# Tuning a nanobody against ribosomal protein bS1A

The target is the S1 motif domain of small ribosomal subunit protein bS1A from Synechocystis sp. Its site combines hydrophobic side chains on strands with several charged residues, including glutamates in the adjoining loops.

Target sequence: DATVRSNVFATNRGGALVRIEGLRGFIPGSHISAREAKEDLVGEDLPLKFLEVDEERNRLVLSHR

Starting nanobody (VHH): QVQLQESGGGLVQPGGSLRLSCAASGFTLSDDLIYWVRQAPEKGLEWVSTILHKSGNTYYADSVKGRFTVSRDNAKNTLYLQMNSLKPEDAAQYYCAKFARTSTGDIKRYRGQGTQVTVSS

In silico complex, binder last:
């Protein structure tokens, strides 16, 4: 259950965008703490859990819960 | 040109072990994300394991956590998957795969031919 830290650089309707070692990462909105607005995360460095590699969307999927 | 070649599959009894190899050419393993996926008959691709290229940190799908270990040997440019305590549900074609960014910024996915793992009593 290793944790990875990354900075949120943007959001979209589905969640928050990060980079992990130069790769595209995505935090689905359902995996963002209910007490935080996703737009308030932009610029924050978060501890994240790695969920999977999403080949269809060519991105890593992570959790902030 | 990028090439990935999996090997090491075979027939094994439940509870047994196999070690898969993925020989990479046309790129350096430590420069790109590389990962294992598998596909059982009549099912979609399932992500199995990843090793991050810079940190070397490893991650696993819940279904294999504690039983499988991913590793790499940068001198041989080879990725490995050690599979222990194999179960019938692990039977699948196993692929190593990577993403690469083209010069125009597009993402291209590469996968090898795969290696078959069969688990039967």
């Amino acid at each position: 259950d290793a944790t990875v830290r990354s900075n949120v650089f943007a959001t979209n309707r589905g969640g928050a965008l990060v980079r992990i070692e130069g790769l595209r990462g995505f935090i689905p909105g359902s995996h963002i703490s209910a007490r935080e607005a996703k737009e308030d995360l932009v610029g924050e460095d978060l501890p994240l859990k790695f969920l999977e590699v999403d080949e269809e969307r060519n991105r890593l999927v992570l959790s902030h819960r | 040109q990028v090439q990935l070649q999996e090997s090491g599959g075979g027939l094994v009894q439940p509870g047994g072990s196999l070690r898969l190899s993925c020989a990479a050419s046309g790129f350096t393993l430590s420069d790109d994300l590389i990962y294992w996926v598998r596909q059982a008959p009549e099912k979609g691709l399932e992500w199995v394991s990843t090793i991050l290229h810079k940190s070397g940190n490893t991650y696993y799908a819940d279904s294999v956590k504690g039983r499988f270990t991913v590793s790499r040997d940068n001198a041989k440019n080879t990725l490995y998957l050690q599979m222990n305590s194999l179960k019938p549900e692990d039977a699948a074609q196993y692929y190593c795969a990577k993403f690469a960014r083209t010069s125009t910024g597009d993402i291209k996915r590469y996968r090898g031919q795969g290696t078959q793992v069969t688990v039967s009593s």

Nothing here is measured in a lab: structures and outcomes alike are computed predictions. Numbering is sequential along each chain, not an antibody scheme. Each round makes swaps in the current lead, the best binder so far.

## 1. Positions 35 and 54

Binder Tyr35 rests against target Val53 and hydrogen-bonds to Glu55, while Lys54 meets target Glu21. Do histidine in place of Tyr35 and tyrosine in place of Lys54 enhance binding?

No, predicted binding falls sharply. No reliable pose emerges, though shorter histidine may fail to reach Glu55.

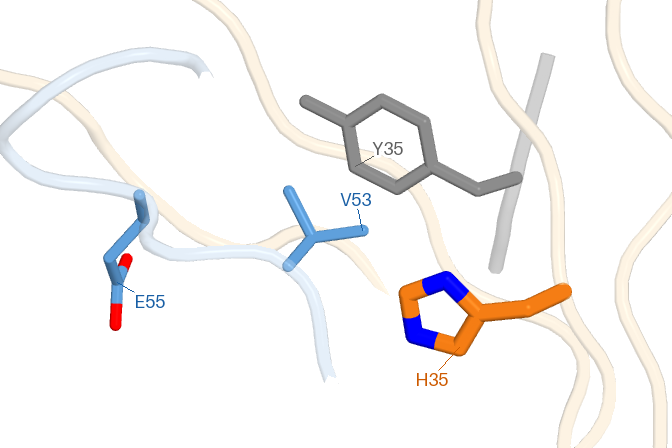
Histidine (orange) in place of Tyr35 (gray), with target Val53 and Glu55 (blue). The close-ups each come from a single predicted structure, whose polar contacts are dashed; only those that persist from model to model count as bonds in the text.

## 2. Positions 97 and 109

In CDR3, Ala97 grazes target Glu55 and Arg109 forms a salt bridge with it. With threonine in place of Ala97 and phenylalanine in place of Arg109, how does the binder compare?

It is predicted to bind far worse. Its placement is uncertain, but phenylalanine may suit that acidic neighbour poorly.

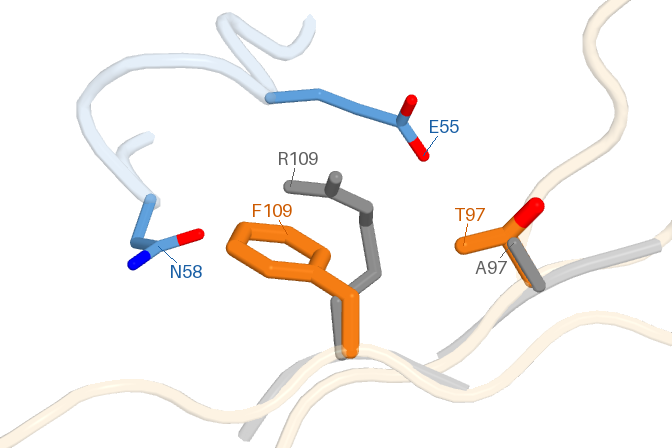
Thr97 and Phe109 overlaid on the lead's pose, near target Glu55 and Asn58.

## 3. Positions 50 and 99

Binder Thr50 touches target Phe50, and Phe99 lies against target Val53, Glu55 and Asn58. Would a variant with tryptophan in place of Thr50 and leucine in place of Phe99 outcompete the current lead?

No, it is expected to lose. Tryptophan might crowd the interface, but there is no dependable structure to check.

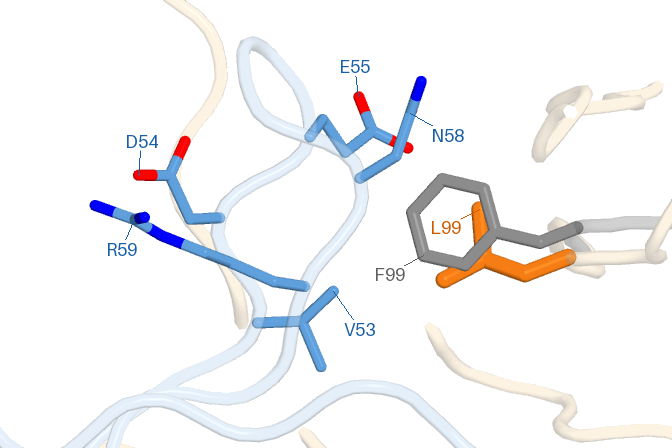
Leu99 overlaid on the lead's pose, near target Val53, Glu55 and Asn58.

## 4. Positions 33 and 54

CDR1's Leu33 nestles against target Leu23 and Leu60, and CDR2's Lys54 against target Glu21. Would you expect tryptophan in place of Leu33 and arginine in place of Lys54 to destabilise the complex?

Yes, the modelled complex is less stable. Its geometry is unresolved; perhaps tryptophan is too bulky here.

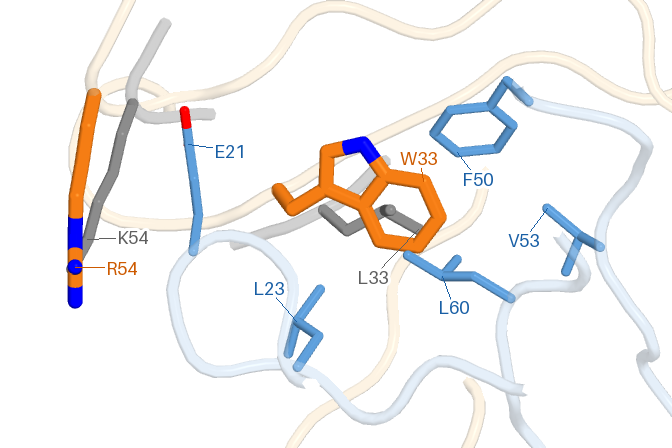
The Trp33 and Arg54 swaps, with target Glu21, Leu23 and Leu60.

## 5. Positions 35 and 55

Binder Tyr35 and Ser55 hydrogen-bond to target Glu55 and Glu21, respectively. Could phenylalanine in place of Tyr35 and proline in place of Ser55 boost affinity?

No, predicted affinity drops. The pose is unclear, but both swaps remove hydrogen-bond donors that the glutamates probably favor.

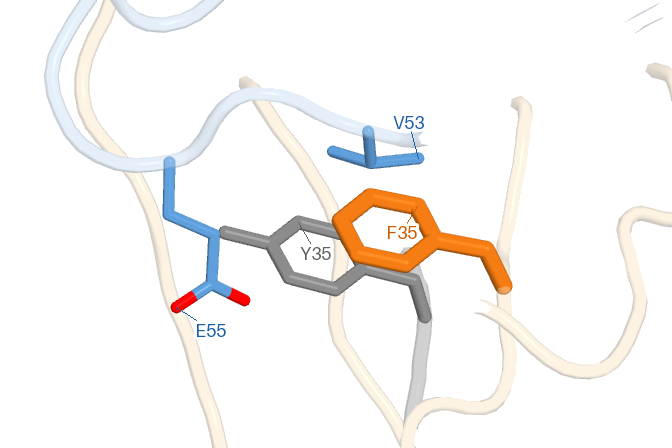
The Phe35 swap, with target Val53 and Glu55.

## 6. Positions 97 and 99

Binder Ala97 skims target Glu55, while Phe99 covers target Val53, Glu55 and Asn58. Do valine in place of Ala97 and aspartate in place of Phe99 strengthen the hold?

No, the computed hold is much weaker, with no settled pose. Aspartate may be repelled by Glu55.

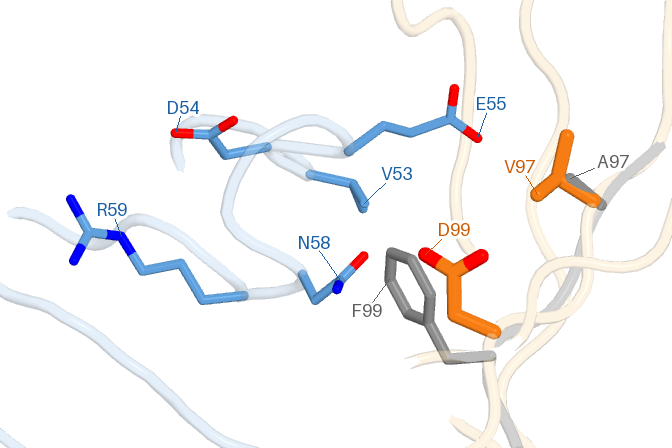
Val97 and Asp99 overlaid on the lead's pose, near target Val53, Glu55 and Asn58.

## 7. Positions 35 and 52

Binder Tyr35 contacts target Val53 and Glu55; Leu52 contacts target Ile20 and Glu21. Do glutamine in place of Tyr35 and valine in place of Leu52 enhance binding?

No, predicted binding is greatly reduced. The smaller side chains may leave gaps, though the variant cannot be placed reliably.

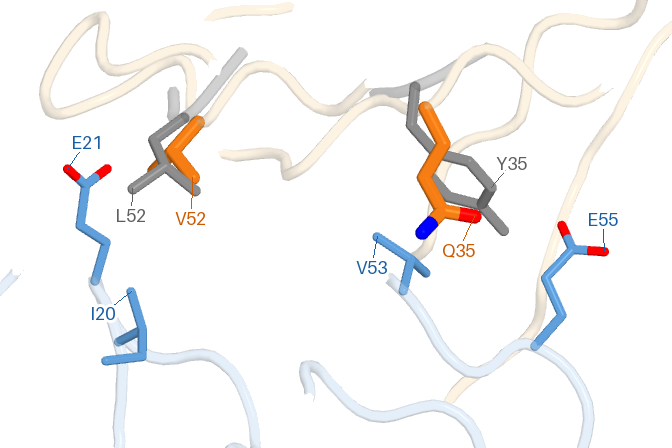
Gln35 and Val52 overlaid on the lead's pose, near target Ile20, Glu21, Val53 and Glu55.

## 8. Positions 35 and 109

Binder Tyr35 and Arg109 both grip target Glu55. With lysine in place of Tyr35 and threonine in place of Arg109, how does binding compare?

It is predicted to be far worse. No clear pose forms, and a positive charge seemingly cannot make up for what is removed.

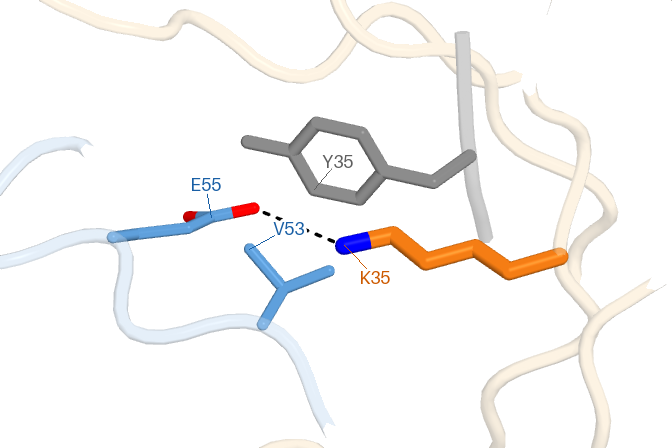
The Lys35 swap, with target Val53 and Glu55.

## 9. Positions 99 and 109

Binder Phe99 and Arg109 both lean on target Glu55. Would a variant with histidine in place of Phe99 and asparagine in place of Arg109 outcompete the current lead?

Plausibly not; they are evenly matched in prediction, so the starting design stays. His99 hydrogen-bonds to target Asn58, and Asn109 keeps the bond to Glu55's backbone without the salt bridge. That bridge may be dispensable, or histidine may compensate.

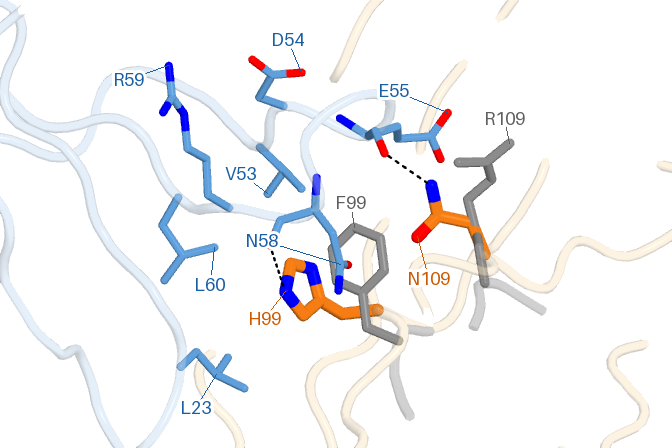
The His99 and Asn109 swaps, with target Glu55, Asn58 and Arg59.

## 10. Positions 35 and 59

Binder Tyr35 meets target Val53 and Glu55, and CDR2's Tyr59 meets target Ala2 and Phe50. Would you expect methionine in place of Tyr35 and phenylalanine in place of Tyr59 to destabilise the complex?

Yes, computed stability falls steeply. The lost hydroxyls may matter, although the structure is too uncertain to tell.

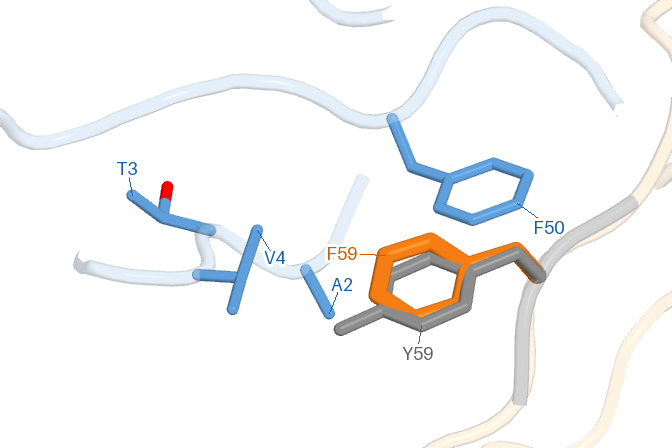
Phe59 overlaid on the lead's pose, near target Ala2 and Phe50.

## 11. Positions 59 and 101

Binder Tyr59 lies on target Ala2 and Phe50, while CDR3's Arg101 brushes target Arg24. Could isoleucine in place of Tyr59 and glutamate in place of Arg101 boost affinity?

No, expected affinity declines. Without a trustworthy pose, lost aromatic packing is only a guess.

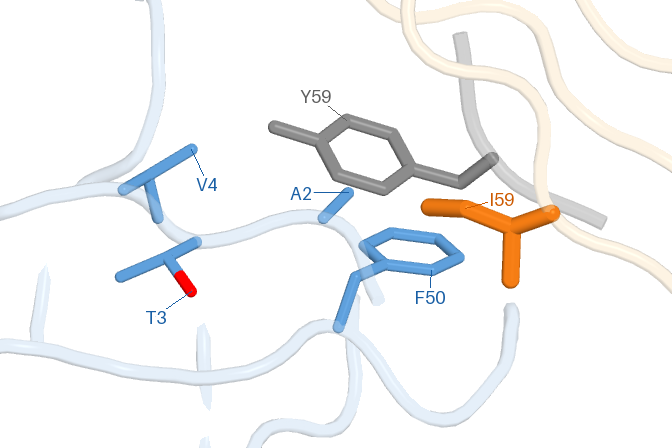
The Ile59 swap, with target Ala2 and Phe50.

## 12. Positions 53 and 99

CDR2's His53 engages target Glu21 and Leu23; Phe99 engages target Val53, Glu55 and Asn58. Do glycine in place of His53 and leucine in place of Phe99 strengthen the hold?

Yes, predicted binding strengthens, and both swaps enter the current lead. Leu99 touches target Leu23 and Asn58, and binder Arg109 gains a hydrogen bond to Asn58. Gly53 keeps only its backbone bond to Glu21, while binder Ser55 loses its bonds there. Leucine may fit the hydrophobic patch better, which would point to tryptophan as round 3's problem.

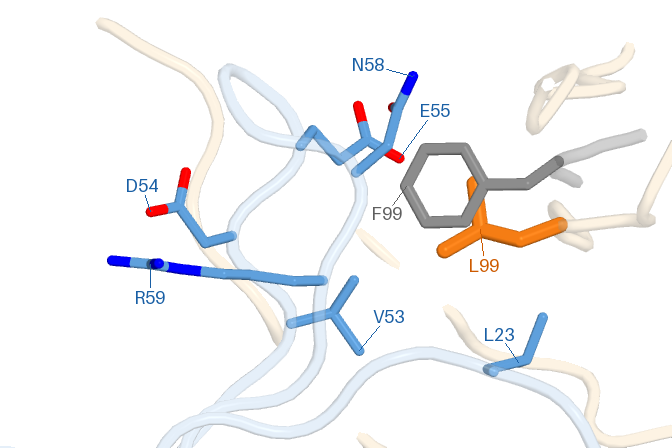
The Leu99 swap, with target Leu23, Val53 and Asn58.

## 13. Positions 99 and 107

In CDR3, Leu99 touches target Leu23 and shares target Asn58 with Ile107. Do lysine in place of Leu99 and leucine in place of Ile107 enhance binding?

No, modelled binding drops heavily and the pose becomes uncertain. Burying lysine's charge beside Leu23 could be costly.

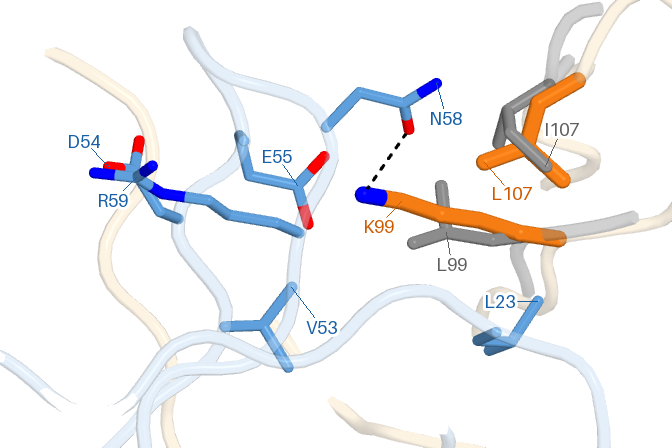
The Lys99 and Leu107 swaps, with target Leu23 and Asn58.

## 14. Positions 107 and 109

Binder Ile107 rests on target Asn58, and Arg109 bonds to target Glu55 and Asn58. With asparagine in place of Ile107 and lysine in place of Arg109, how does the binder compare?

It is predicted to bind better, and both swaps carry forward. Asn107 hydrogen-bonds to the backbones of target Arg24 and Asn58, Lys109 preserves arginine's interactions, and binder Ser55 regains target Glu21. The amide plausibly helps by making bonds isoleucine's side chain cannot, though neither swap is tested alone.

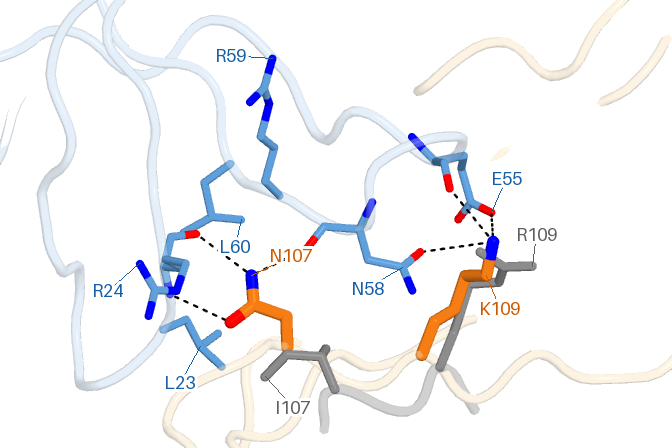
The Asn107 and Lys109 swaps, with target Arg24, Glu55 and Asn58.

## 15. Positions 53 and 99

Binder Gly53 bonds to target Glu21, and Leu99 now contacts target Leu23, Asn58 and Leu60. Would a variant with alanine in place of Gly53 and threonine in place of Leu99 outcompete the current lead?

No, it is expected to lose badly. Ala53 keeps the backbone bond, but Thr99 scarcely reaches the target, and binder Lys65 loses its salt bridge to target Asp1. Lost hydrophobic packing is a likely contributor.

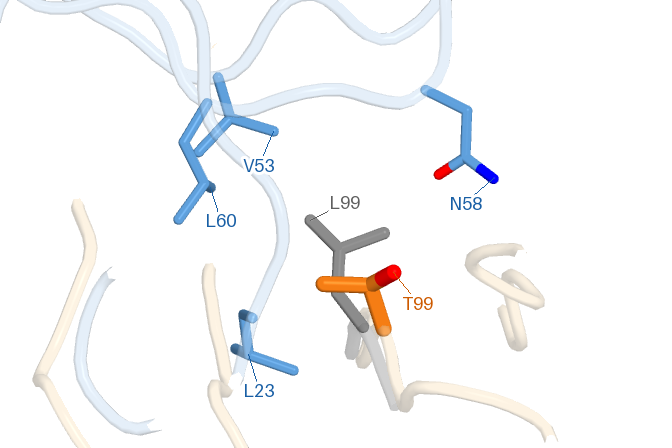
The Thr99 swap, with target Leu23, Asn58 and Leu60.

## 16. Positions 34 and 53

CDR1's Ile34 makes no lasting target contact, and Gly53 holds target Glu21 by a backbone bond. Would you expect methionine in place of Ile34 and histidine in place of Gly53 to destabilise the complex?

No, the modelled complex is stabilised, and this variant becomes the current lead. His53 adds packing on Glu21 and a bond to its backbone, perhaps outweighing binder Lys109's lost salt bridge. Met34 has no steady contact either, but could act indirectly.

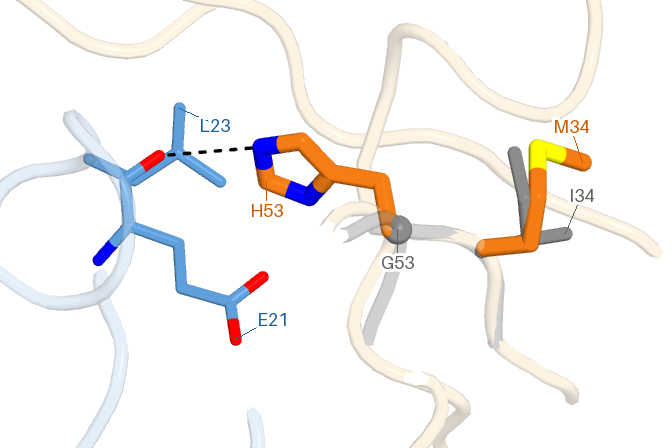
The Met34 and His53 swaps, with target Glu21 and Leu23.

## 17. Positions 99 and 105

Binder Leu99 sits against target Leu23, Asn58 and Leu60, while Gly105's backbone bonds to target Arg24. Do phenylalanine in place of Leu99 and tryptophan in place of Gly105 strengthen the hold?

No, predicted binding is far weaker. Phe99 leaves Leu23 for target Val53 and Arg59, and Trp105 only grazes Arg24. The combined bulk may displace CDR3.

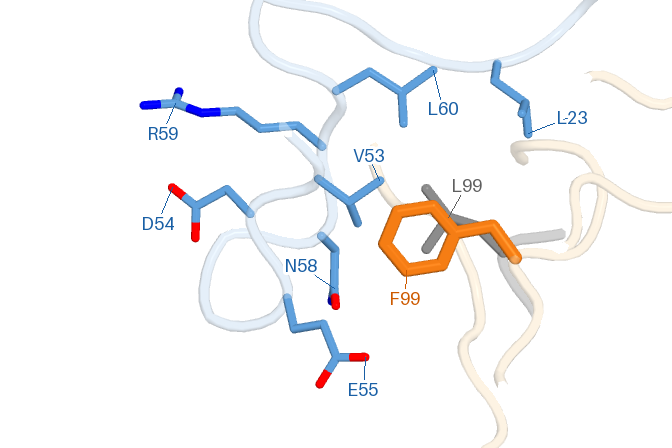
The Phe99 swap, with target Leu23, Val53, Arg59 and Leu60.

## What the predictions favor

The best design comes from round 16 and is predicted to bind far better than the start. It carries Met34, Leu99, Asn107 and Lys109, with His53 restored.

Final sequence: QVQLQESGGGLVQPGGSLRLSCAASGFTLSDDLMYWVRQAPEKGLEWVSTILHKSGNTYYADSVKGRFTVSRDNAKNTLYLQMNSLKPEDAAQYYCAKLARTSTGDNKKYRGQGTQVTVSS

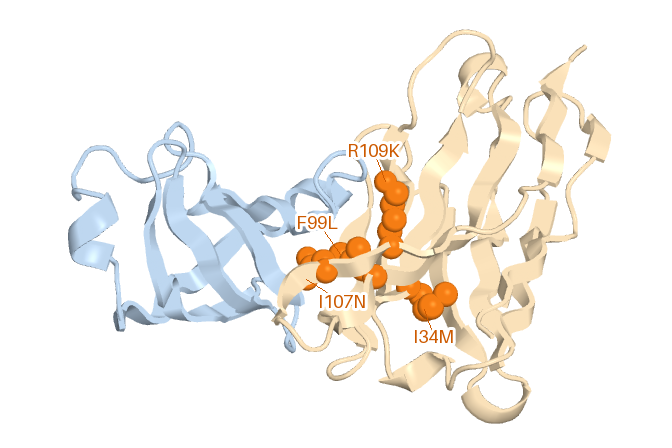
The final complex, with the target pale blue, the binder pale orange and side chains differing from the start as orange spheres.

The predictions favor hydrophobic packing bordered by hydrogen bonds. Binder Leu33 and Leu99 cover target Leu23 and Leu60, while binder Trp47, Thr50 and Tyr59 meet target Phe50. Binder residues 52 to 55 hold target Glu21, and binder Tyr35, Lys109 and Arg111 surround target Glu55. Binder Gly105, Asp106 and Asn107 engage target Arg24.

They favor tyrosine at binder position 35, leucine at 99, an amide at 107 and a hydrogen-bond donor such as lysine at 109. They disfavor variants that replace Tyr35, put a charge or threonine at 99, or add tryptophan at 33, 50 or 105. Because swaps come in pairs, each single-position preference remains an inference.